How can a binder grip a surface that mixes greasy side chains with exposed backbone? This site on a gamma-glutamylcyclotransferase AIG2-like domain-containing protein is built mostly from helices and loops. Its aromatic rings invite nonpolar packing, while its peptide groups need hydrogen-bond partners to replace the water a binder displaces.

The target sequence is: MTKEVLVATYGSLRSGQANYHVNSRAGGESIGEGWTCKEYQLGRYRGAYFPVVTLGNPVSQVRVEVFKTTEDGLHGPYDALEGFPSFYNRTQVPVRMDDGTEVMAWIYHIERNDVASEVVKHGDWVKHLDNM

The starting binder is a 120-residue nanobody: QVQLQESGGGLVQAGGSLRLSCAASGSVFEIFNAGWYRQAPGKQRELVAHSFFGGGTNYADSVKGRFTISRDNAKNTVYLQMNSLKPEDTAVYYCNAYVADYDGYYGSYWGQGTQVTVSS

The predicted pose of the binder on its target:
Amino acid sequence: MTKEVLVATYGSLRSGQANYHVNSRAGGESIGEGWTCKEYQLGRYRGAYFPVVTLGNPVSQVRVEVFKTTEDGLHGPYDALEGFPSFYNRTQVPVRMDDGTEVMAWIYHIERNDVASEVVKHGDWVKHLDNM
Amino acid sequence: QVQLQESGGGLVQAGGSLRLSCAASGSVFEIFNAGWYRQAPGKQRELVAHSFFGGGTNYADSVKGRFTISRDNAKNTVYLQMNSLKPEDTAVYYCNAYVADYDGYYGSYWGQGTQVTVSS
Repeated sequence: MTKEVLVATYGSLRSGQANYHVNSRAGGESIGEGWTCKEYQLGRYRGAYFPVVTLGNPVSQVRVEVFKTTEDGLHGPYDALEGFPSFYNRTQVPVRMDDGTEVMAWIYHIERNDVASEVVKHGDWVKHLDNM
Repeated sequence: QVQLQESGGGLVQAGGSLRLSCAASGSVFEIFNAGWYRQAPGKQRELVAHSFFGGGTNYADSVKGRFTISRDNAKNTVYLQMNSLKPEDTAVYYCNAYVADYDGYYGSYWGQGTQVTVSS
């Protein structure tokens, strides 16, 4: 029996973004978009071109695309891309999907709130990039 | 199987420079995230510099402006250029890298460490 694993992505793994191809390496298939049920801080990782979520300074719900994968996909390509556990941690959080359902999905984040700059008040990194 | 090997450590006078190398060997298809960590006696291991997959870097505040991480994907090697060294930089430096092999296996690997000693 294969356990279903969901990954909530908010940055380069999303459709149309630079690392979208890593989803297929992980056997990940999109089940759609949604918003995290709780508020977090979404911003640019200090010194980088990609976003980070931090848990300690809630600002907004975070726009995510959720991918269904396997344990091997999570522990392999997703963890490798995100650097878990050396750089990022991950936590399961509730996500309200656009179709109205709620799911529990892994979200990658950092504990230190000071690593985020250019906080994205509306919570959608892709929309943020479009307005730049 | 993938192995990481650090080199370039040693004894240096304060104000000097060293360049550390971390060579990945074995079935290395692609290096994802990689970074340098250090641990002084009696202290916790700390991040020094990180090189993200797809670009981007991050540095500990204590080394910003003095240290530069870089990589050469053709050689499967990650570097740490350490300039303006201080006695407080004395530590064992460890390399960490996430590697995809040619069989599609992903792993996180650590090197054995290389000693850096900065004398006043």

Every structure and binding outcome here is a computer prediction, not a measurement. Numbering runs sequentially along each chain, without an antibody scheme, and residues belong to the binder unless marked as the target's. Each candidate is made from the working design, the best so far, and compared with it.

Is it worth making Gly55→Tyr and Tyr106→Leu together?

Prediction: Probably not; binding is expected to fall. Gly55 in CDR2 has no steady partner, while Tyr106 in CDR3 lies against target Gly76, Pro77 and Ala80. Leucine may cover that helical patch less well, but the candidate has no reliable pose, and either mutation could be responsible.

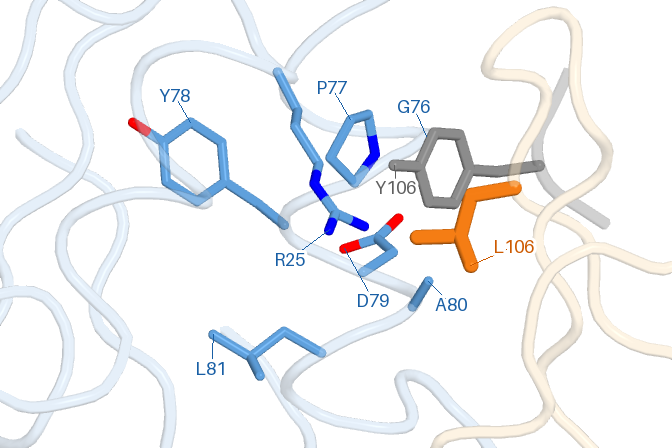
Tyr106→Leu overlaid on the earlier pose near target Gly76, Pro77 and Ala80, with the old side chain gray, the new orange and the target blue. Each close-up shows one of several predicted models, with close polar atoms joined by dashes; some don't hold up in repeat predictions, and the text doesn't count them.

Does Phe52→Leu retain, exceed or fall short of the working design's binding?

Prediction: It falls short in the model. Phe52 in CDR2 rests against target Phe50. Branched leucine may fit that ring poorly, though its contacts cannot be assigned confidently.

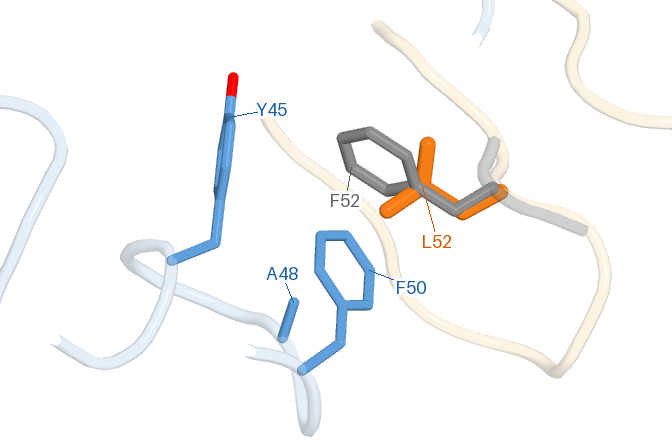
Phe52→Leu overlaid beside target Tyr45, Ala48 and Phe50.

If the binder carried Tyr98→Asn, would binding get stronger?

Prediction: No, it is expected to weaken. Tyr98 in CDR3 touches target Ala80, Gly83, Phe84 and Ser86, hydrogen-bonding to the backbone of the last three and to the serine's side chain. Asparagine probably cannot span that whole network, and no dependable pose emerges.

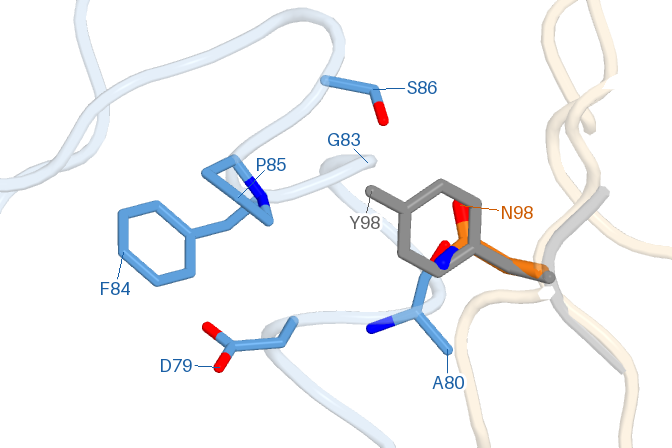
Tyr98→Asn overlaid beside target Gly83, Phe84 and Ser86.

How is binding affected by Asn33→Arg, Phe52→Asp and Tyr98→His?

Prediction: Negatively, as modelled. Asn33 in CDR1 hydrogen-bonds to the backbone of target Leu81, so three contacting residues change at once. The resulting placement is uncertain, and their effects cannot be separated.

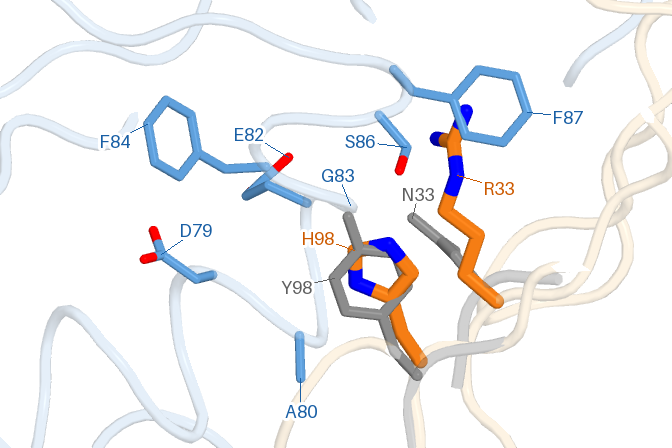
Tyr98→His and Asn33→Arg overlaid near target Ala80, Gly83 and Phe84.

Would Tyr106→Val be worthwhile?

Prediction: Probably not; computed binding drops. Valine is nonpolar but short, and may fail to replace a broad ring against target Gly76, Pro77 and Ala80. Its own contacts remain unresolved.

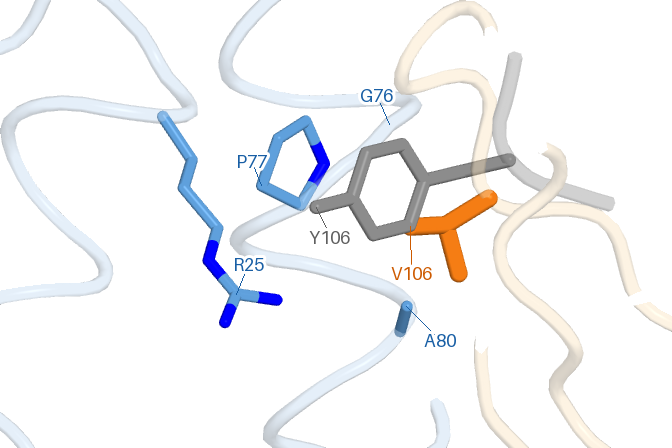
Tyr106→Val overlaid beside target Gly76, Pro77 and Ala80.

Does Tyr106→Thr match, beat or trail the working design?

Prediction: It trails in predicted binding, with no trustworthy pose. Threonine offers a hydroxyl but no ring. Together with valine, it suggests that this target helix prefers tyrosine's reach and flat face.

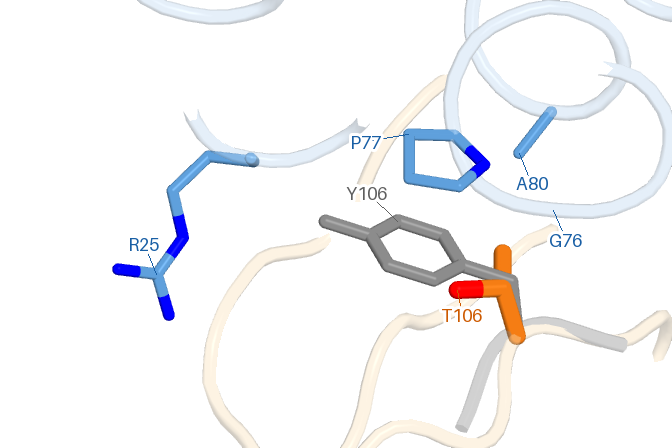
Tyr106→Thr beside target Gly76, Pro77 and Ala80.

Would combining Phe52→Leu and Tyr98→Asn strengthen binding?

Prediction: No, modelled binding weakens. The rings facing target Phe50 and the target's Gly83–Ser86 loop both disappear, and the binder cannot be placed reliably. Each mutation loses alone, and pairing them brings no rescue.

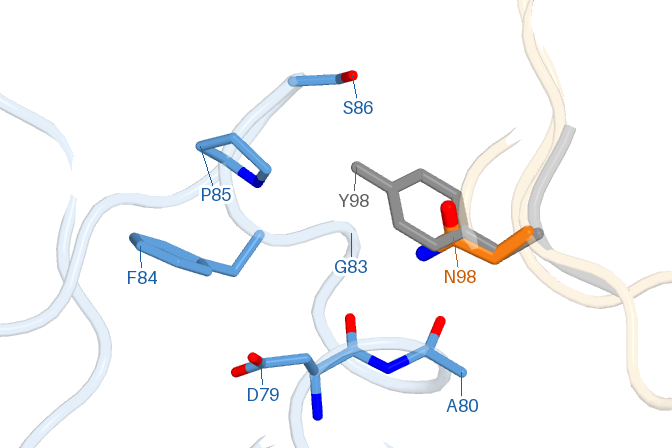
Tyr98→Asn overlaid near target Ala80, Gly83 and Ser86.

What does Asn33→Leu do to binding?

Prediction: It lowers the computed strength. Leucine is similar in size but lacks the amide, so it plausibly forfeits the hydrogen bond to target Leu81, although no firm pose confirms this. The starting nanobody remains the working design.

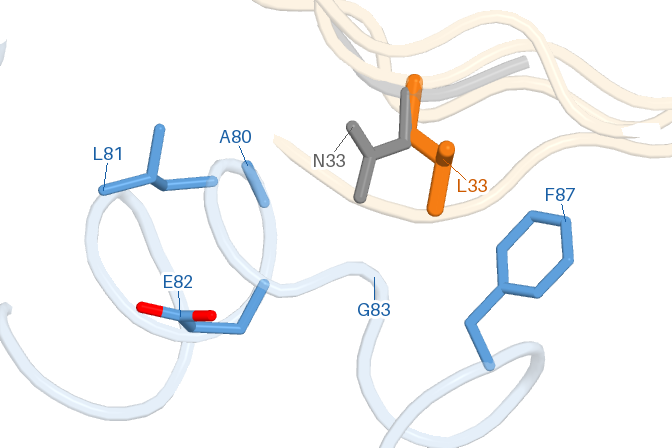
Asn33→Leu overlaid beside target Ala80, Leu81 and Gly83.

Is Phe52→Gln with Tyr105→Arg worth trying?

Prediction: Probably, yes. A large gain is predicted, and both mutations carry forward. Gln52 still lies against target Phe50, so that contact needs no ring; perhaps the flat amide suits it. Position 105 in CDR3 has no steady contact before or after, and framework Asp61 loses its salt bridge to target Arg46. These contacts do not explain the gain, and neither mutation can take sole credit.

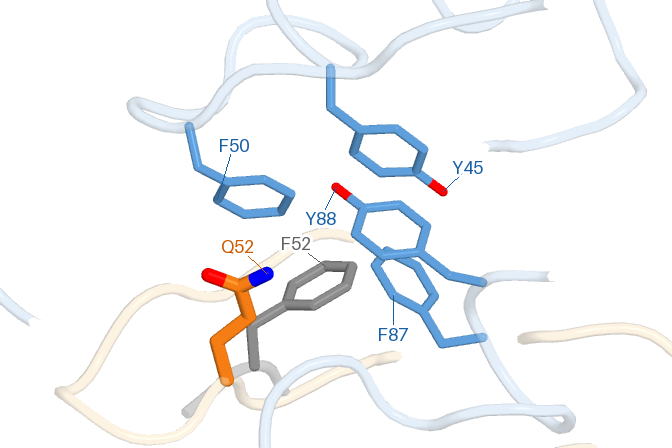
Phe52→Gln among target Tyr45, Phe50, Phe87 and Tyr88.

Does Tyr98→Asn retain, exceed or fall short of this new working design's binding?

Prediction: It is expected to fall far short. No convincing pose forms, suggesting that this design still depends on tyrosine's network along the target's Gly83–Ser86 loop.

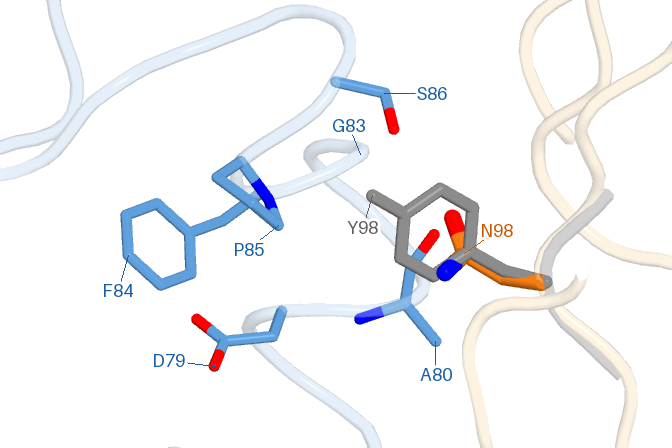
Tyr98→Asn overlaid along target Gly83 through Ser86.

If the binder carried Glu30→Asp and Asn33→Asp, would it bind more tightly?

Prediction: No, computed binding weakens sharply. Glu30 in CDR1 forms a salt bridge with target Arg25, while Asn33 now hydrogen-bonds to the target backbone at Ala80 and Leu81 and touches target Gly83. Asp30 may be too short, and Asp33's charged side chain cannot donate a hydrogen bond. Both explanations are tentative without a settled pose.

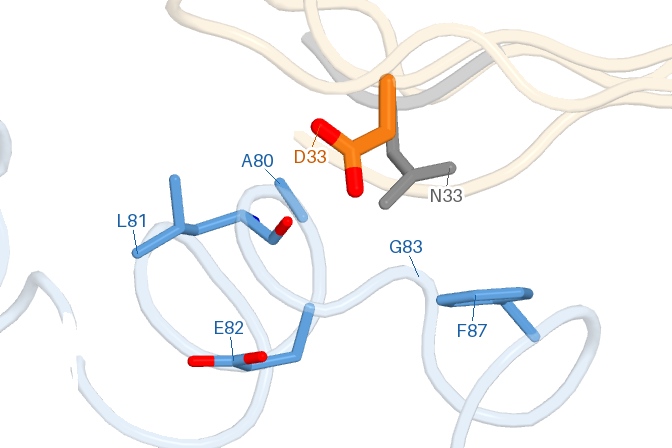
Asn33→Asp overlaid near target Ala80, Leu81 and Glu82.

How does binding respond to Phe53→Tyr, Gly54→Ile and Tyr98→His?

Prediction: Very negatively, in the model. In CDR2, Phe53 nestles against target Val22 and Leu81, and Gly54 has no steady partner. A hydroxyl may suit that greasy patch poorly, or histidine may miss Tyr98's bonds, but the geometry is uncertain and no cause is isolated.

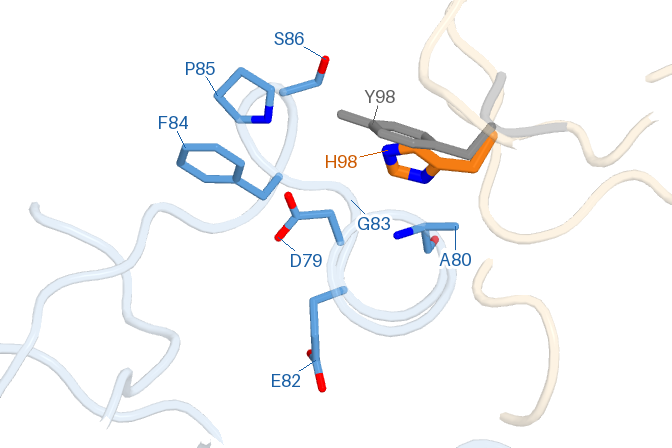
Tyr98→His overlaid beside target Gly83, Phe84 and Ser86.

Is Tyr98→Met worth making?

Prediction: Probably not; a steep fall is expected. Methionine offers nonpolar bulk but little hydrogen bonding, which the target's Gly83–Ser86 loop seems to need. Where it would sit is unclear.

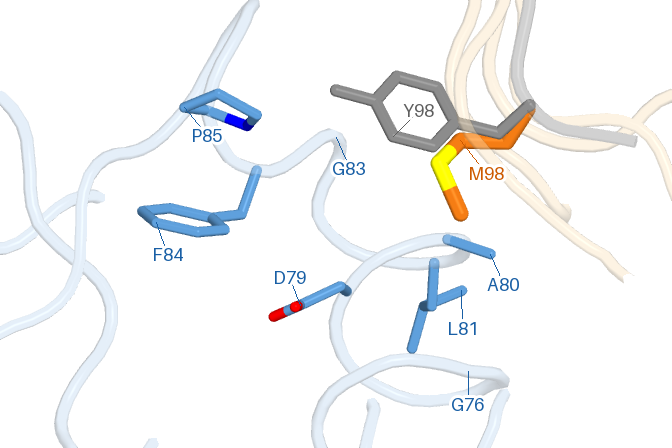
Tyr98→Met overlaid near target Ala80, Gly83 and Phe84.

Does Asn58→Val equal, exceed or trail the working design?

Prediction: It exceeds it in modelled binding, and Val58 is kept. This CDR2 position touches target Tyr45 and Phe50 both before and after. Valine probably suits those rings better because it avoids the cost of stripping water from an amide.

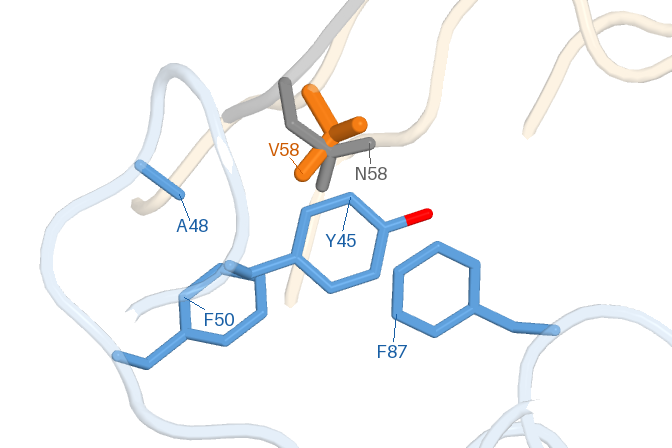
Asn58→Val beside target Tyr45 and Phe50.

With Val58 in place, would Tyr98→Asn make binding stronger?

Prediction: No, it is predicted to become much weaker, with no secure pose. The gain near target Tyr45 apparently cannot offset disturbing Tyr98's contacts with the target loop.

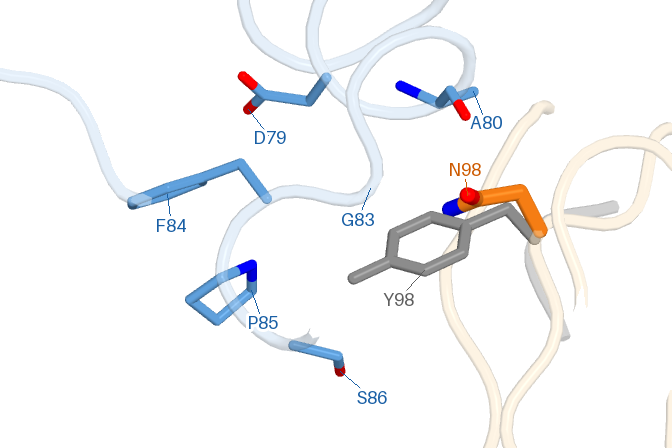
Tyr98→Asn overlaid by target Ala80, Phe84 and Ser86.

How is binding affected by Phe29→Asp, Gly54→Ile and Tyr98→Asn together?

Prediction: Positively, as computed, and all three join the working design. Where glycine has no steady contact, Ile54 meets target Asn19 and Val22, and its backbone hydrogen-bonds to that asparagine. Asn98 keeps part of tyrosine's network, touching target Ala80 and Gly83 and bonding to the backbone of target Phe84. Position 29 in CDR1 has no steady partner either way, and Asn33 loses its bond to target Leu81.

Since Tyr98→Asn loses whenever it comes alone, its companions evidently matter. Ile54's new foothold may compensate, though Asp29 could also contribute.

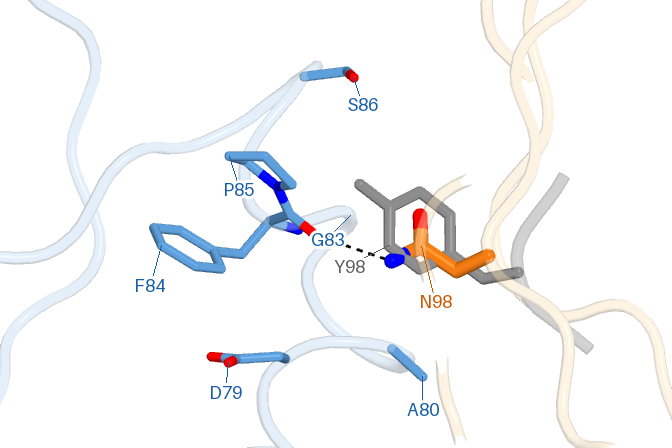
Tyr98→Asn beside target Ala80, Gly83 and Phe84.

Would Asn96→Tyr with Asn98→Tyr be worthwhile?

Prediction: Probably not; predicted binding falls heavily. In CDR3, position 96 trades its hydrogen bond to target Ser86 for packing. Tyr98 does not recover its former network, instead bonding to the backbone of target His75 and touching target Asp79, Ala80 and Pro85. Despite some new contacts elsewhere, framework Tyr37 loses its bond to the backbone of target Ser86, and Phe32 leaves target Leu81. Two added rings may crowd the loop.

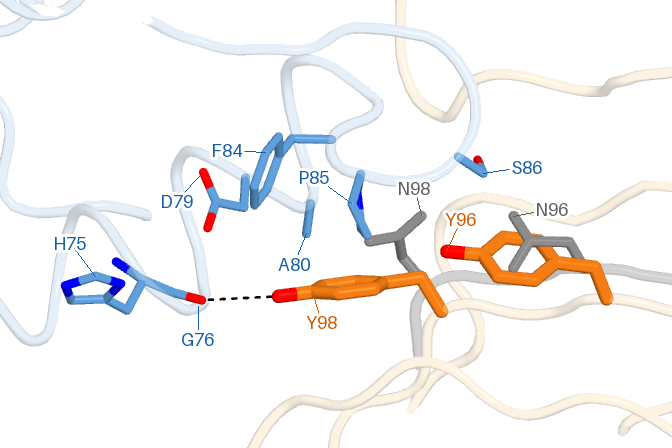
Asn96→Tyr and Asn98→Tyr near target His75, Asp79, Pro85 and Ser86.

Does Ser108→Gly retain, exceed or fall short of the working design's binding?

Prediction: It falls far short in the model. Ser108 in CDR3 only grazes target Phe84, Pro85 and Ser86, and glycine makes no steady contact. Yet Asn98 loses target Gly83 and Phe84, and Ile54 stops packing against target Asn19, although Asn33 and Phe53 gain contacts. Glycine's flexibility may loosen CDR3.

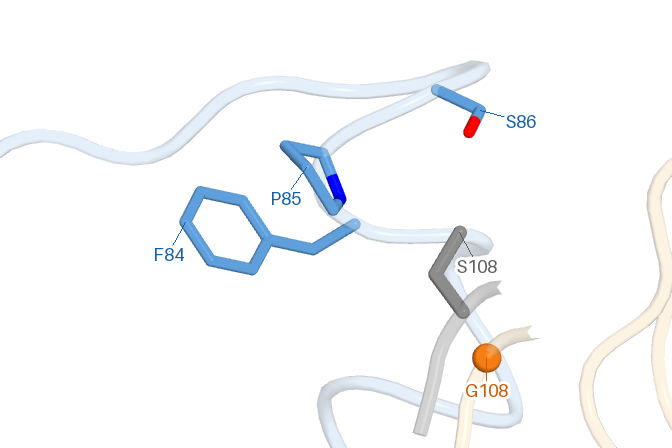
Ser108→Gly beside target Phe84, Pro85 and Ser86.

The best design carries Phe29→Asp, Phe52→Gln, Gly54→Ile, Asn58→Val, Tyr98→Asn and Tyr105→Arg. Its interface is modelled confidently, and its predicted binding is far better than the starting nanobody's.

Its sequence is: QVQLQESGGGLVQAGGSLRLSCAASGSVDEIFNAGWYRQAPGKQRELVAHSQFIGGTVYADSVKGRFTISRDNAKNTVYLQMNSLKPEDTAVYYCNANVADYDGRYGSYWGQGTQVTVSS

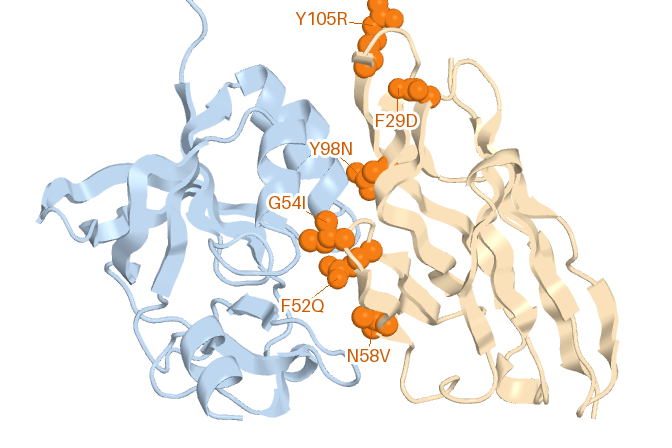
The final complex, with the target pale blue, the binder pale orange and the mutated side chains as orange spheres.

What does this target want? The predictions favor nonpolar cover for its helices and rings: Tyr106 over target Gly76, Pro77 and Ala80, Phe32 and Phe53 around target Leu81, Ile54 by target Val22, and Val58 against target Tyr45 and Phe50. Gln52 also meets target Phe50, while Leu47 and His50 cover target Phe87.

They also favor keeping polar partners: Glu30 for target Arg25, Asn33 beside target Gly83, and Tyr37 and Asn96 for target Ser86. Position 98 appears to need a side chain that hydrogen-bonds to the target's loop backbone, with asparagine succeeding only alongside Asp29 and Ile54. They discourage small side chains at 106, leucine at 33 or 52, methionine at 98, paired tyrosines at 96 and 98, and glycine at 108.